# Designing a nanobody against a Ruminococcus DUF3343 protein

Target, a DUF3343 domain-containing protein from Ruminococcus: MMYYGVILLKKYILLNSVSSALKSKEILDKHNIKCSVERTPKNNIARSCGYSLLVLGDVDKAKDILLKNKISVLGIVNR

Starting nanobody, numbered sequentially along the chain: QVQLQESGGGLVEAGGSLRLSCLGSGLISRIFIMGWFRQAPGKEREFVASIFLSTGITNYADSVKGRFTISRDNAKNTVYLQMSSLKPEDTAVYYCAGLINILYTVWGQGTQVTVSS

A model of the two together, with the target as the first chain:
Amino acid sequence: MMYYGVILLKKYILLNSVSSALKSKEILDKHNIKCSVERTPKNNIARSCGYSLLVLGDVDKAKDILLKNKISVLGIVNR
Amino acid sequence: QVQLQESGGGLVEAGGSLRLSCLGSGLISRIFIMGWFRQAPGKEREFVASIFLSTGITNYADSVKGRFTISRDNAKNTVYLQMSSLKPEDTAVYYCAGLINILYTVWGQGTQVTVSS
Repeated sequence: MMYYGVILLKKYILLNSVSSALKSKEILDKHNIKCSVERTPKNNIARSCGYSLLVLGDVDKAKDILLKNKISVLGIVNR
Repeated sequence: QVQLQESGGGLVEAGGSLRLSCLGSGLISRIFIMGWFRQAPGKEREFVASIFLSTGITNYADSVKGRFTISRDNAKNTVYLQMSSLKPEDTAVYYCAGLINILYTVWGQGTQVTVSS
């Protein structure tokens, strides 16, 4: 479905702190990966902090860059 | 669509063990996190355990740490809850849950676990 292909380019990287999210934004900016720190609802199954990194584009590349920079990534979820 | 089906509940003596299973069917590639919740009569549903399917990172409620283990078998589209050292206080309906996106969770119908003394 063409419409959903565009939507699938926007995914959240879940992190364990606001400071990790802000640091992740700085790291990804240096790698020219478009992203933003967004407030997201707290989620009891994810046990996340209520802030997430919204990545536009290749979220797996973004995750790998963050892991190489020693950022704790909980996981990836669709927006 | 995604559907979740729990199994493995039953009656067990205190100190015993049970393994619950949660089988996913349908568009299961859309599930990013799976977990277990429970609800005892007259109480609110409470978190038990979860696992991020992409990273394997797990979380547990304090009341079950050291006694319960969540695990996954991606080839079988199944998540397990191994329960050990069971107590009467663990008696509840156990629900499997799957997070499809940050705002949408799919729930199973529940399986009863009853722990007798």

All structures and binding outcomes here are computed predictions rather than measurements.

## Step 1

Q: Nanobody Phe52, in CDR2, rests against target Leu14, Ala46, Leu74 and Gly75, while Thr105, in CDR3, has no consistent contact. What follows from Phe52 to Trp with Thr105 to Gln?

A: The variant ranks better and becomes the working design. Trp52 trades target Ala46 for Val77, and Gln105 reaches target Ile45, although nanobody Thr55 loses a hydrogen bond to the target backbone. The larger ring may cover the hydrophobic strands better, but either substitution could supply the gain.

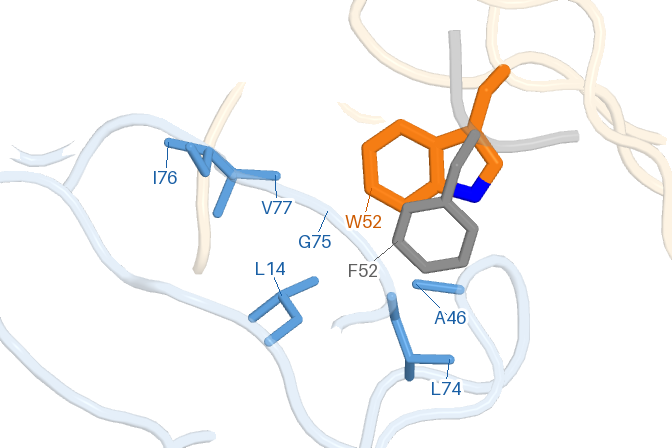
Phe52 to Trp near target Leu14, Leu74 and Val77, with the old side chain gray, the new one orange and target residues blue. Each close-up shows one of several predicted models, with close polar atoms joined by dashes; the text goes by what most predictions agree on, which may be fewer bonds.

## Step 2

Q: Phe32, in CDR1, touches target Val77 and Asn78, and Gln105 touches target Ile45. How does Phe32 to Gln with Gln105 to Phe fare?

A: It underperforms badly in silico, with no reliable binding pose. Losing a hydrophobic partner for target Val77 or crowding target Ile45 could be responsible.

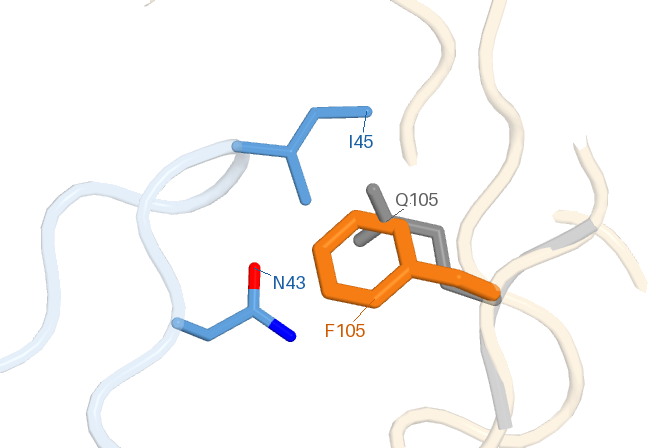
Gln105 to Phe, overlaid on the earlier pose, near target Asn43 and Ile45.

## Step 3

Q: Phe32 again starts against target Val77 and Asn78, and its CDR1 neighbour Ile33 meets target Ile45 and Ala46. What do Phe32 to Leu and Ile33 to Val do?

A: Predicted binding is essentially unchanged, so the working design stays. Leu32 keeps only target Val77, while Val33 keeps both partners. Contacts elsewhere come and go, and the smaller hydrophobic pair apparently preserves the packing that matters.

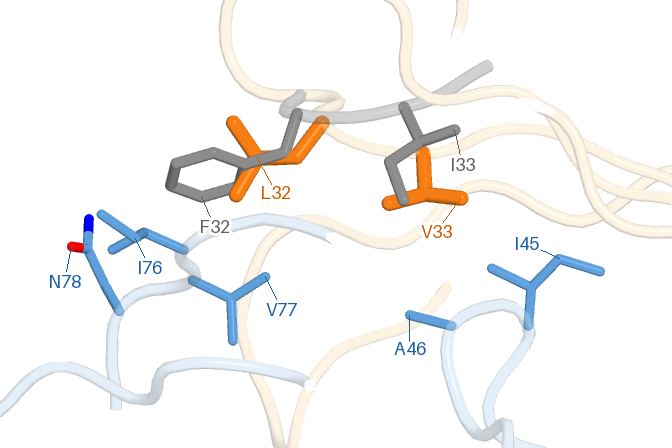
Phe32 to Leu and Ile33 to Val near target Ile45, Ala46 and Val77.

## Step 4

Q: Ser50, in CDR2, touches target Ile45 and hydrogen-bonds to its backbone. Ile102, in CDR3, contacts target Tyr12, Thr40, Val77 and Arg79 and pairs backbones with Asn78. What about Ser50 to Phe with Ile102 to Leu?

A: The pair ranks far worse and cannot be docked with confidence. A rigid ring may not fit where serine sits, though the reshaped side chain at 102 could contribute.

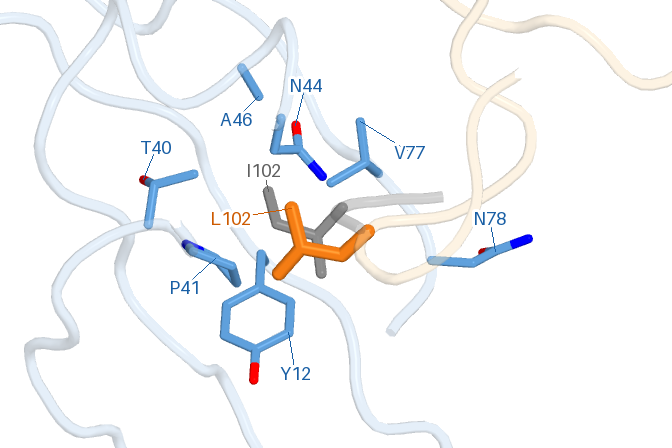
Ile102 to Leu near target Tyr12, Thr40 and Val77.

## Step 5

Q: Asn101, in CDR3, lies against target Asn78 and Arg79, next to Ile102 and its contacts around target Tyr12 and Val77. How does the complex respond to Asn101 to Ser with Ile102 to Phe?

A: Predicted binding is much stronger, and this becomes the working design. Ser101 hydrogen-bonds to the backbone of target Arg79. Phe102 adds target Pro41 and Ser52, plus hydrogen bonds from its backbone to Asn44 and Arg79. Nanobody Leu103 also pairs backbones with target Arg79. The ring probably fills a hollow while the loop settles along the target's end, but this step cannot divide the credit.

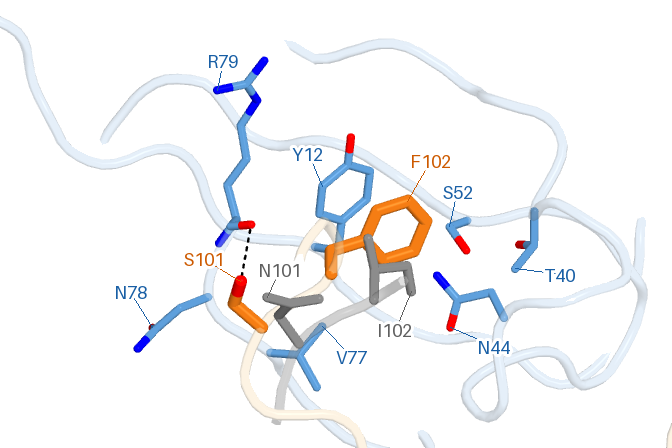
Asn101 to Ser and Ile102 to Phe near target Tyr12, Asn78 and Arg79.

## Step 6

Q: Asn59, in CDR2, makes no lasting contact in the working design. What does Asn59 to Arg do?

A: It ranks about the same and is not kept. Arg59 touches target Ser48 and hydrogen-bonds to the backbone of Arg47. These contacts may be too exposed to water to add much.

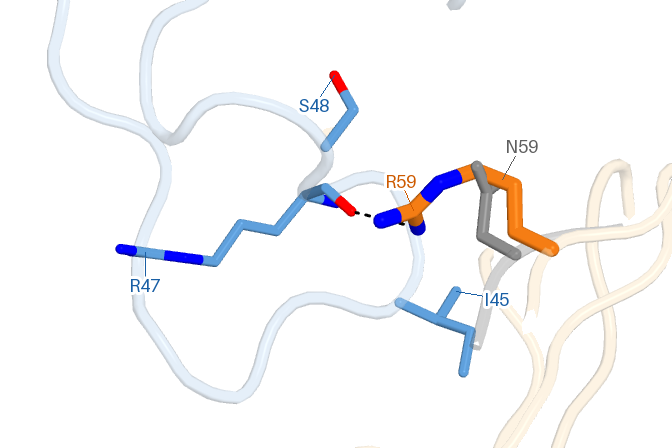
Asn59 to Arg near target Arg47 and Ser48.

## Step 7

Q: Ser101 hydrogen-bonds to target Arg79, and Phe102 nestles among target Tyr12, Thr40, Pro41, Ser52, Val77 and Arg79. What comes of Ser101 to Thr with Phe102 to Thr?

A: These substitutions are predicted to destabilize the complex severely, and no dependable pose emerges. Threonine probably leaves much of the ring's space empty, and branching at 101 might also disturb the loop.

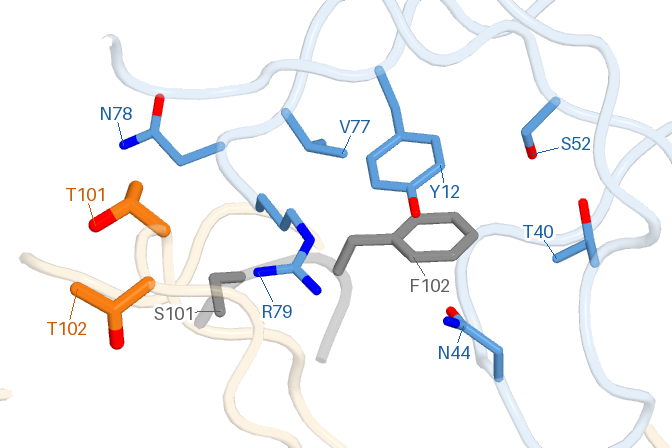
Ser101 to Thr and Phe102 to Thr, overlaid on the earlier pose, near target Tyr12, Val77 and Arg79.

## Step 8

Q: Phe32 now touches only target Val77, while Leu103, in CDR3, leans on target Arg79 and pairs with its backbone. How does Phe32 to Tyr with Leu103 to Gly compare?

A: Predicted binding is sharply reduced, with the nanobody's placement uncertain. Glycine removes a side chain and may loosen the paired backbone, but the joint result does not reveal what either substitution does alone.

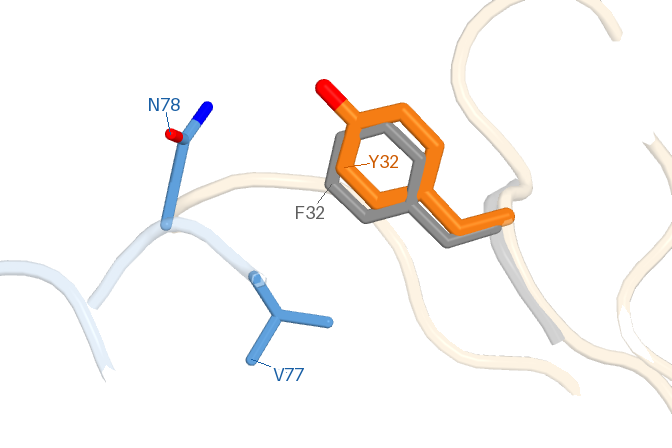
Phe32 to Tyr, overlaid on the earlier pose, near target Val77 and Asn78.

## Step 9

Q: With Phe32 still resting on target Val77, what is the effect of Phe32 to Val alone?

A: The variant ranks far worse, and the prediction settles on no clear pose. Since leucine is tolerated in step 3, albeit in a different background, valine may simply be too short to cover target Val77.

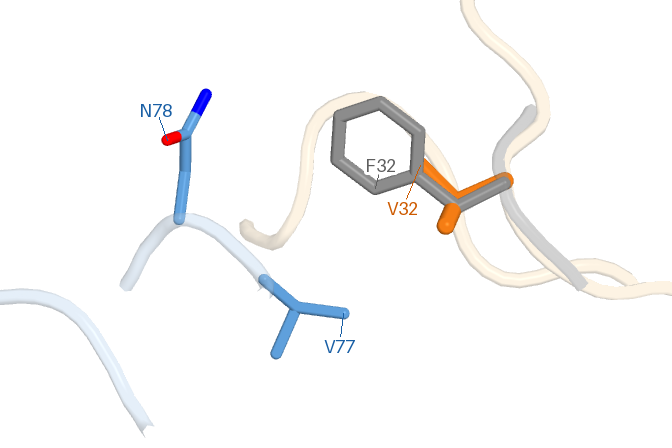
Phe32 to Val, overlaid on the earlier pose, near target Val77 and Asn78.

## Step 10

Q: Phe102 spans the target surface from Tyr12 and Val77 to Thr40, Pro41 and Ser52. What happens with Phe102 to Ile, which restores the starting residue but leaves Ser101?

A: Predicted binding is weaker. Ile102 retains target Tyr12, Val77 and Arg79 but loses Thr40, Pro41, Ser52 and its backbone pairing with Arg79. This isolates a contribution from the phenylalanine, most likely because its broad ring fills the site more completely.

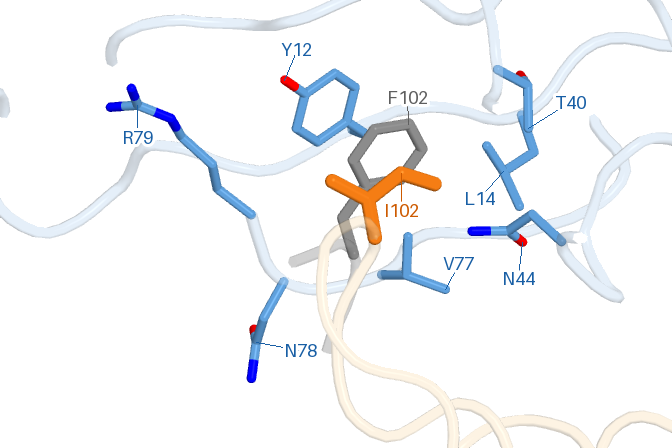
Phe102 to Ile near target Tyr12, Thr40 and Val77.

## Step 11

Q: Ser101 and Leu103 both hydrogen-bond to the backbone of target Arg79, and Leu103 also lies against that residue. What results from Ser101 to Asp with Leu103 to Glu?

A: The acidic pair underperforms heavily in silico and yields no trustworthy pose. Arginine might seem a natural partner, but target Arg79 ends the modelled chain, where a terminal carboxylate could repel acids. Lost leucine packing is another possible cause.

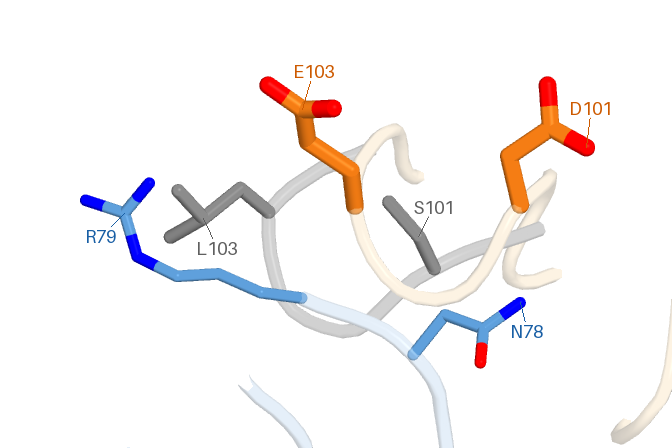
Ser101 to Asp and Leu103 to Glu, overlaid on the earlier pose, near target Asn78 and Arg79.

## Step 12

Q: Ser50 sits against target Ile45 in the working design. Where does Ser50 to Trp leave the ranking?

A: It ranks far worse, with no convincing arrangement of the two proteins. As suspected for phenylalanine in step 4, a bulky, rigid ring probably collides with the target loop around Ile45.

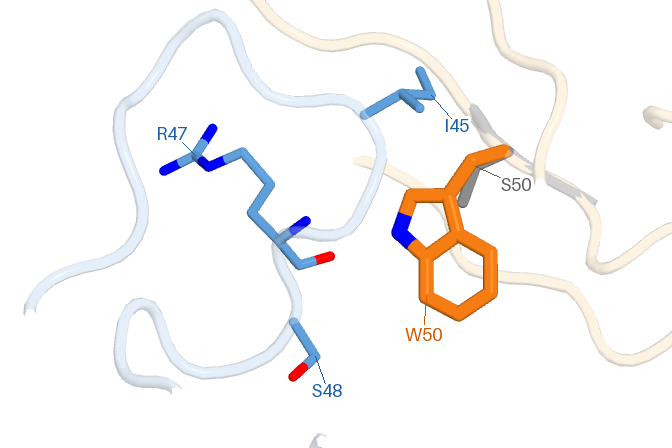
Ser50 to Trp, overlaid on the earlier pose, near target Ile45, Arg47 and Ser48.

## Step 13

Q: Starting from the same contact between Ser50 and target Ile45, how does Ser50 to Arg fare?

A: Predicted binding holds about level, and serine stays. Arg50 keeps the contact and hydrogen-bonds to the backbones of target Ile45 and Arg47, while nanobody Trp52 loses target Val77. Size alone therefore cannot explain step 12: a flexible chain can probably bend into space that a ring cannot use.

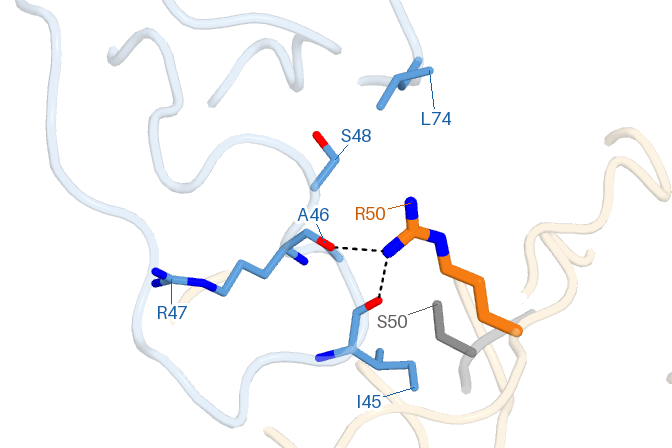
Ser50 to Arg near target Ile45, Ala46 and Arg47.

## Step 14

Q: Phe102 combines broad packing around target Tyr12 and Val77 with hydrogen bonds from its backbone to Asn44, Asn78 and Arg79. What does Phe102 to Leu do?

A: The substitution is predicted to destabilize the complex. Leu102 preserves all those hydrogen bonds, but its packing shrinks to target Tyr12 and Val77. That suggests the ring's advantage lies in its coverage, which neither leucine nor isoleucine matches.

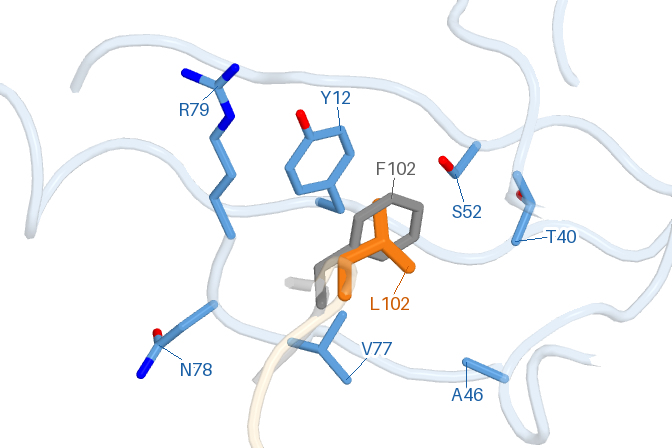
Phe102 to Leu near target Tyr12, Thr40, Ser52 and Val77.

## Step 15

Q: Phe32 has target Val77 as its only partner. What is the outcome of Phe32 to Tyr, this time with Leu103 in place?

A: It outperforms the working design in silico by a wide margin and replaces it. Tyr32 keeps target Val77 and hydrogen-bonds to both the side chain and backbone of Asn78. Nanobody Leu99, in CDR3, also gains target Val77. The hydroxyl seems to add a polar anchor without sacrificing ring packing. The loss in step 8 now points to Gly103.

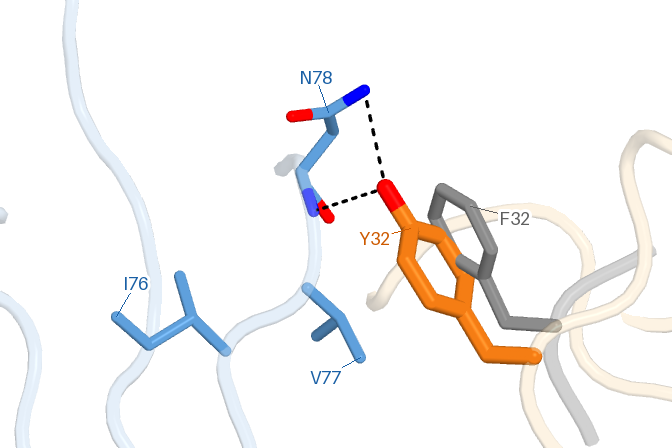
Phe32 to Tyr near target Ile76, Val77 and Asn78.

## Step 16

Q: Met34, in CDR1, only grazes target Ile45. What follows from Met34 to Trp?

A: Predicted binding is reduced. Trp34 makes equally marginal contact, and nanobody Leu99 loses target Val77. The contacts explain little here, but position 34 usually faces a nanobody's core, where extra bulk could shift the loops.

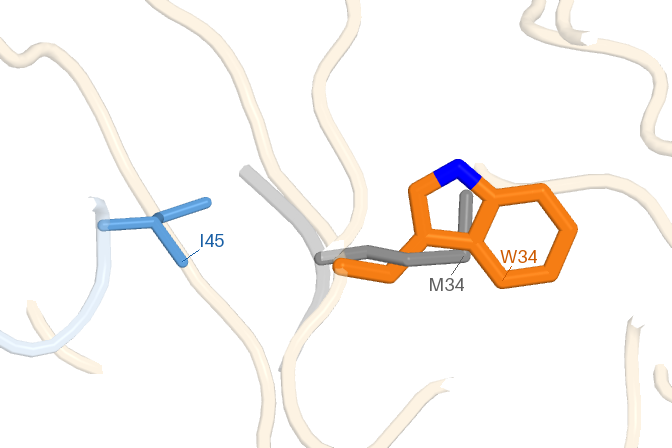
Met34 to Trp near target Ile45.

## Step 17

Q: Phe102 fills its site by target Tyr12, while Gln105 now touches target Asn44 and Ile45 and hydrogen-bonds to the backbones of Asn43 and Ile45. How does Phe102 to Ile with Gln105 to Glu perform?

A: Predicted binding is far weaker, and the pose is unresolved. Ile102 alone causes a milder loss in step 10, on an earlier background, so Glu105 probably adds to the damage. Unlike glutamine, its charged side chain cannot donate hydrogen bonds to backbone carbonyls.

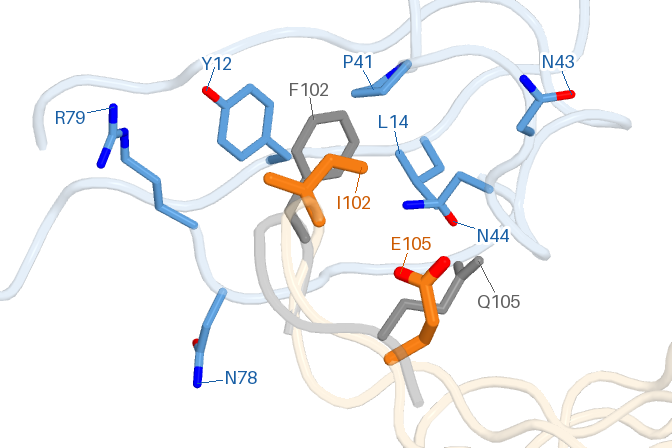
Phe102 to Ile and Gln105 to Glu near target Tyr12, Asn43 and Asn44.

## Step 18

Q: Ile33 contacts target Ile45 and Ala46, and Ser50 also meets Ile45. What do Ile33 to Ser and Ser50 to Asn produce?

A: The variant ranks far worse and lacks a well-defined pose. Serine at 33 strips hydrophobic cover that valine preserves in step 3, which is a plausible cause, although Asn50 is not tested separately.

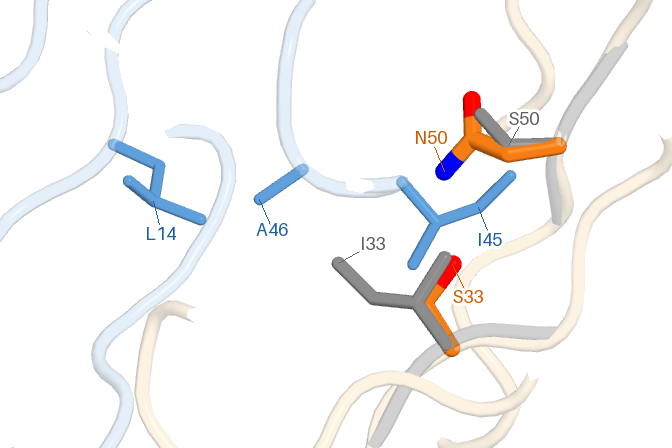
Ile33 to Ser and Ser50 to Asn, overlaid on the earlier pose, near target Ile45 and Ala46.

## The final design and what the target favors

The best design comes from step 15. It carries Phe32 to Tyr, Phe52 to Trp, Asn101 to Ser, Ile102 to Phe and Thr105 to Gln, and ranks far better than the start, with a confidently predicted interface.

Final sequence: QVQLQESGGGLVEAGGSLRLSCLGSGLISRIYIMGWFRQAPGKEREFVASIWLSTGITNYADSVKGRFTISRDNAKNTVYLQMSSLKPEDTAVYYCAGLISFLYQVWGQGTQVTVSS

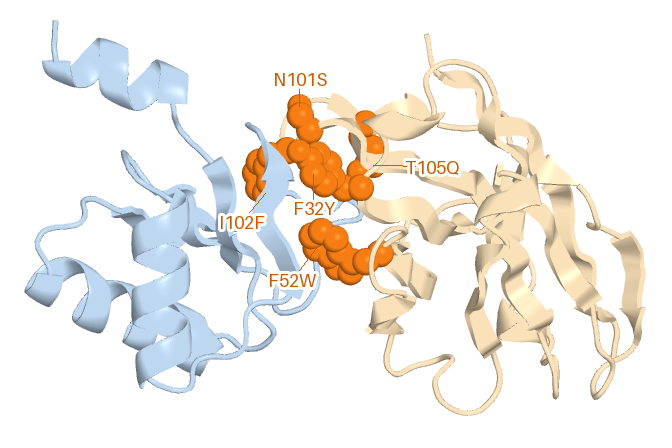
The final complex, with the target pale blue, the nanobody pale orange and side chains that differ from the start as orange spheres.

The predictions most clearly favor two aromatic residues on the nanobody: tyrosine at 32, covering target Val77 while hydrogen-bonding to Asn78, and phenylalanine at 102, filling the site by target Tyr12, Thr40 and Pro41. On either side of Phe102, a small polar Ser101 and a hydrophobic Leu103 hold the target's Arg79 end.

Target Ile45 is the other hub, surrounded by nanobody Ile33, Ser50, Leu99, Gln105 and framework Phe37 and Phe47. The predictions favor a hydrophobic side chain at 33 and serine or a flexible arginine at 50. Gln105, a neutral hydrogen-bond donor, and Trp52, over the target's Leu14 and Leu74, are supported only as a pair.

The predictions disfavor rings at 50, valine at 32, tryptophan at 34, smaller side chains at 102 and glycine at 103. Acids at 101, 103 and 105 also look unfavorable, though they are tested only in combinations. Extra hydrogen bonds toward target Arg47 bring no predicted gain.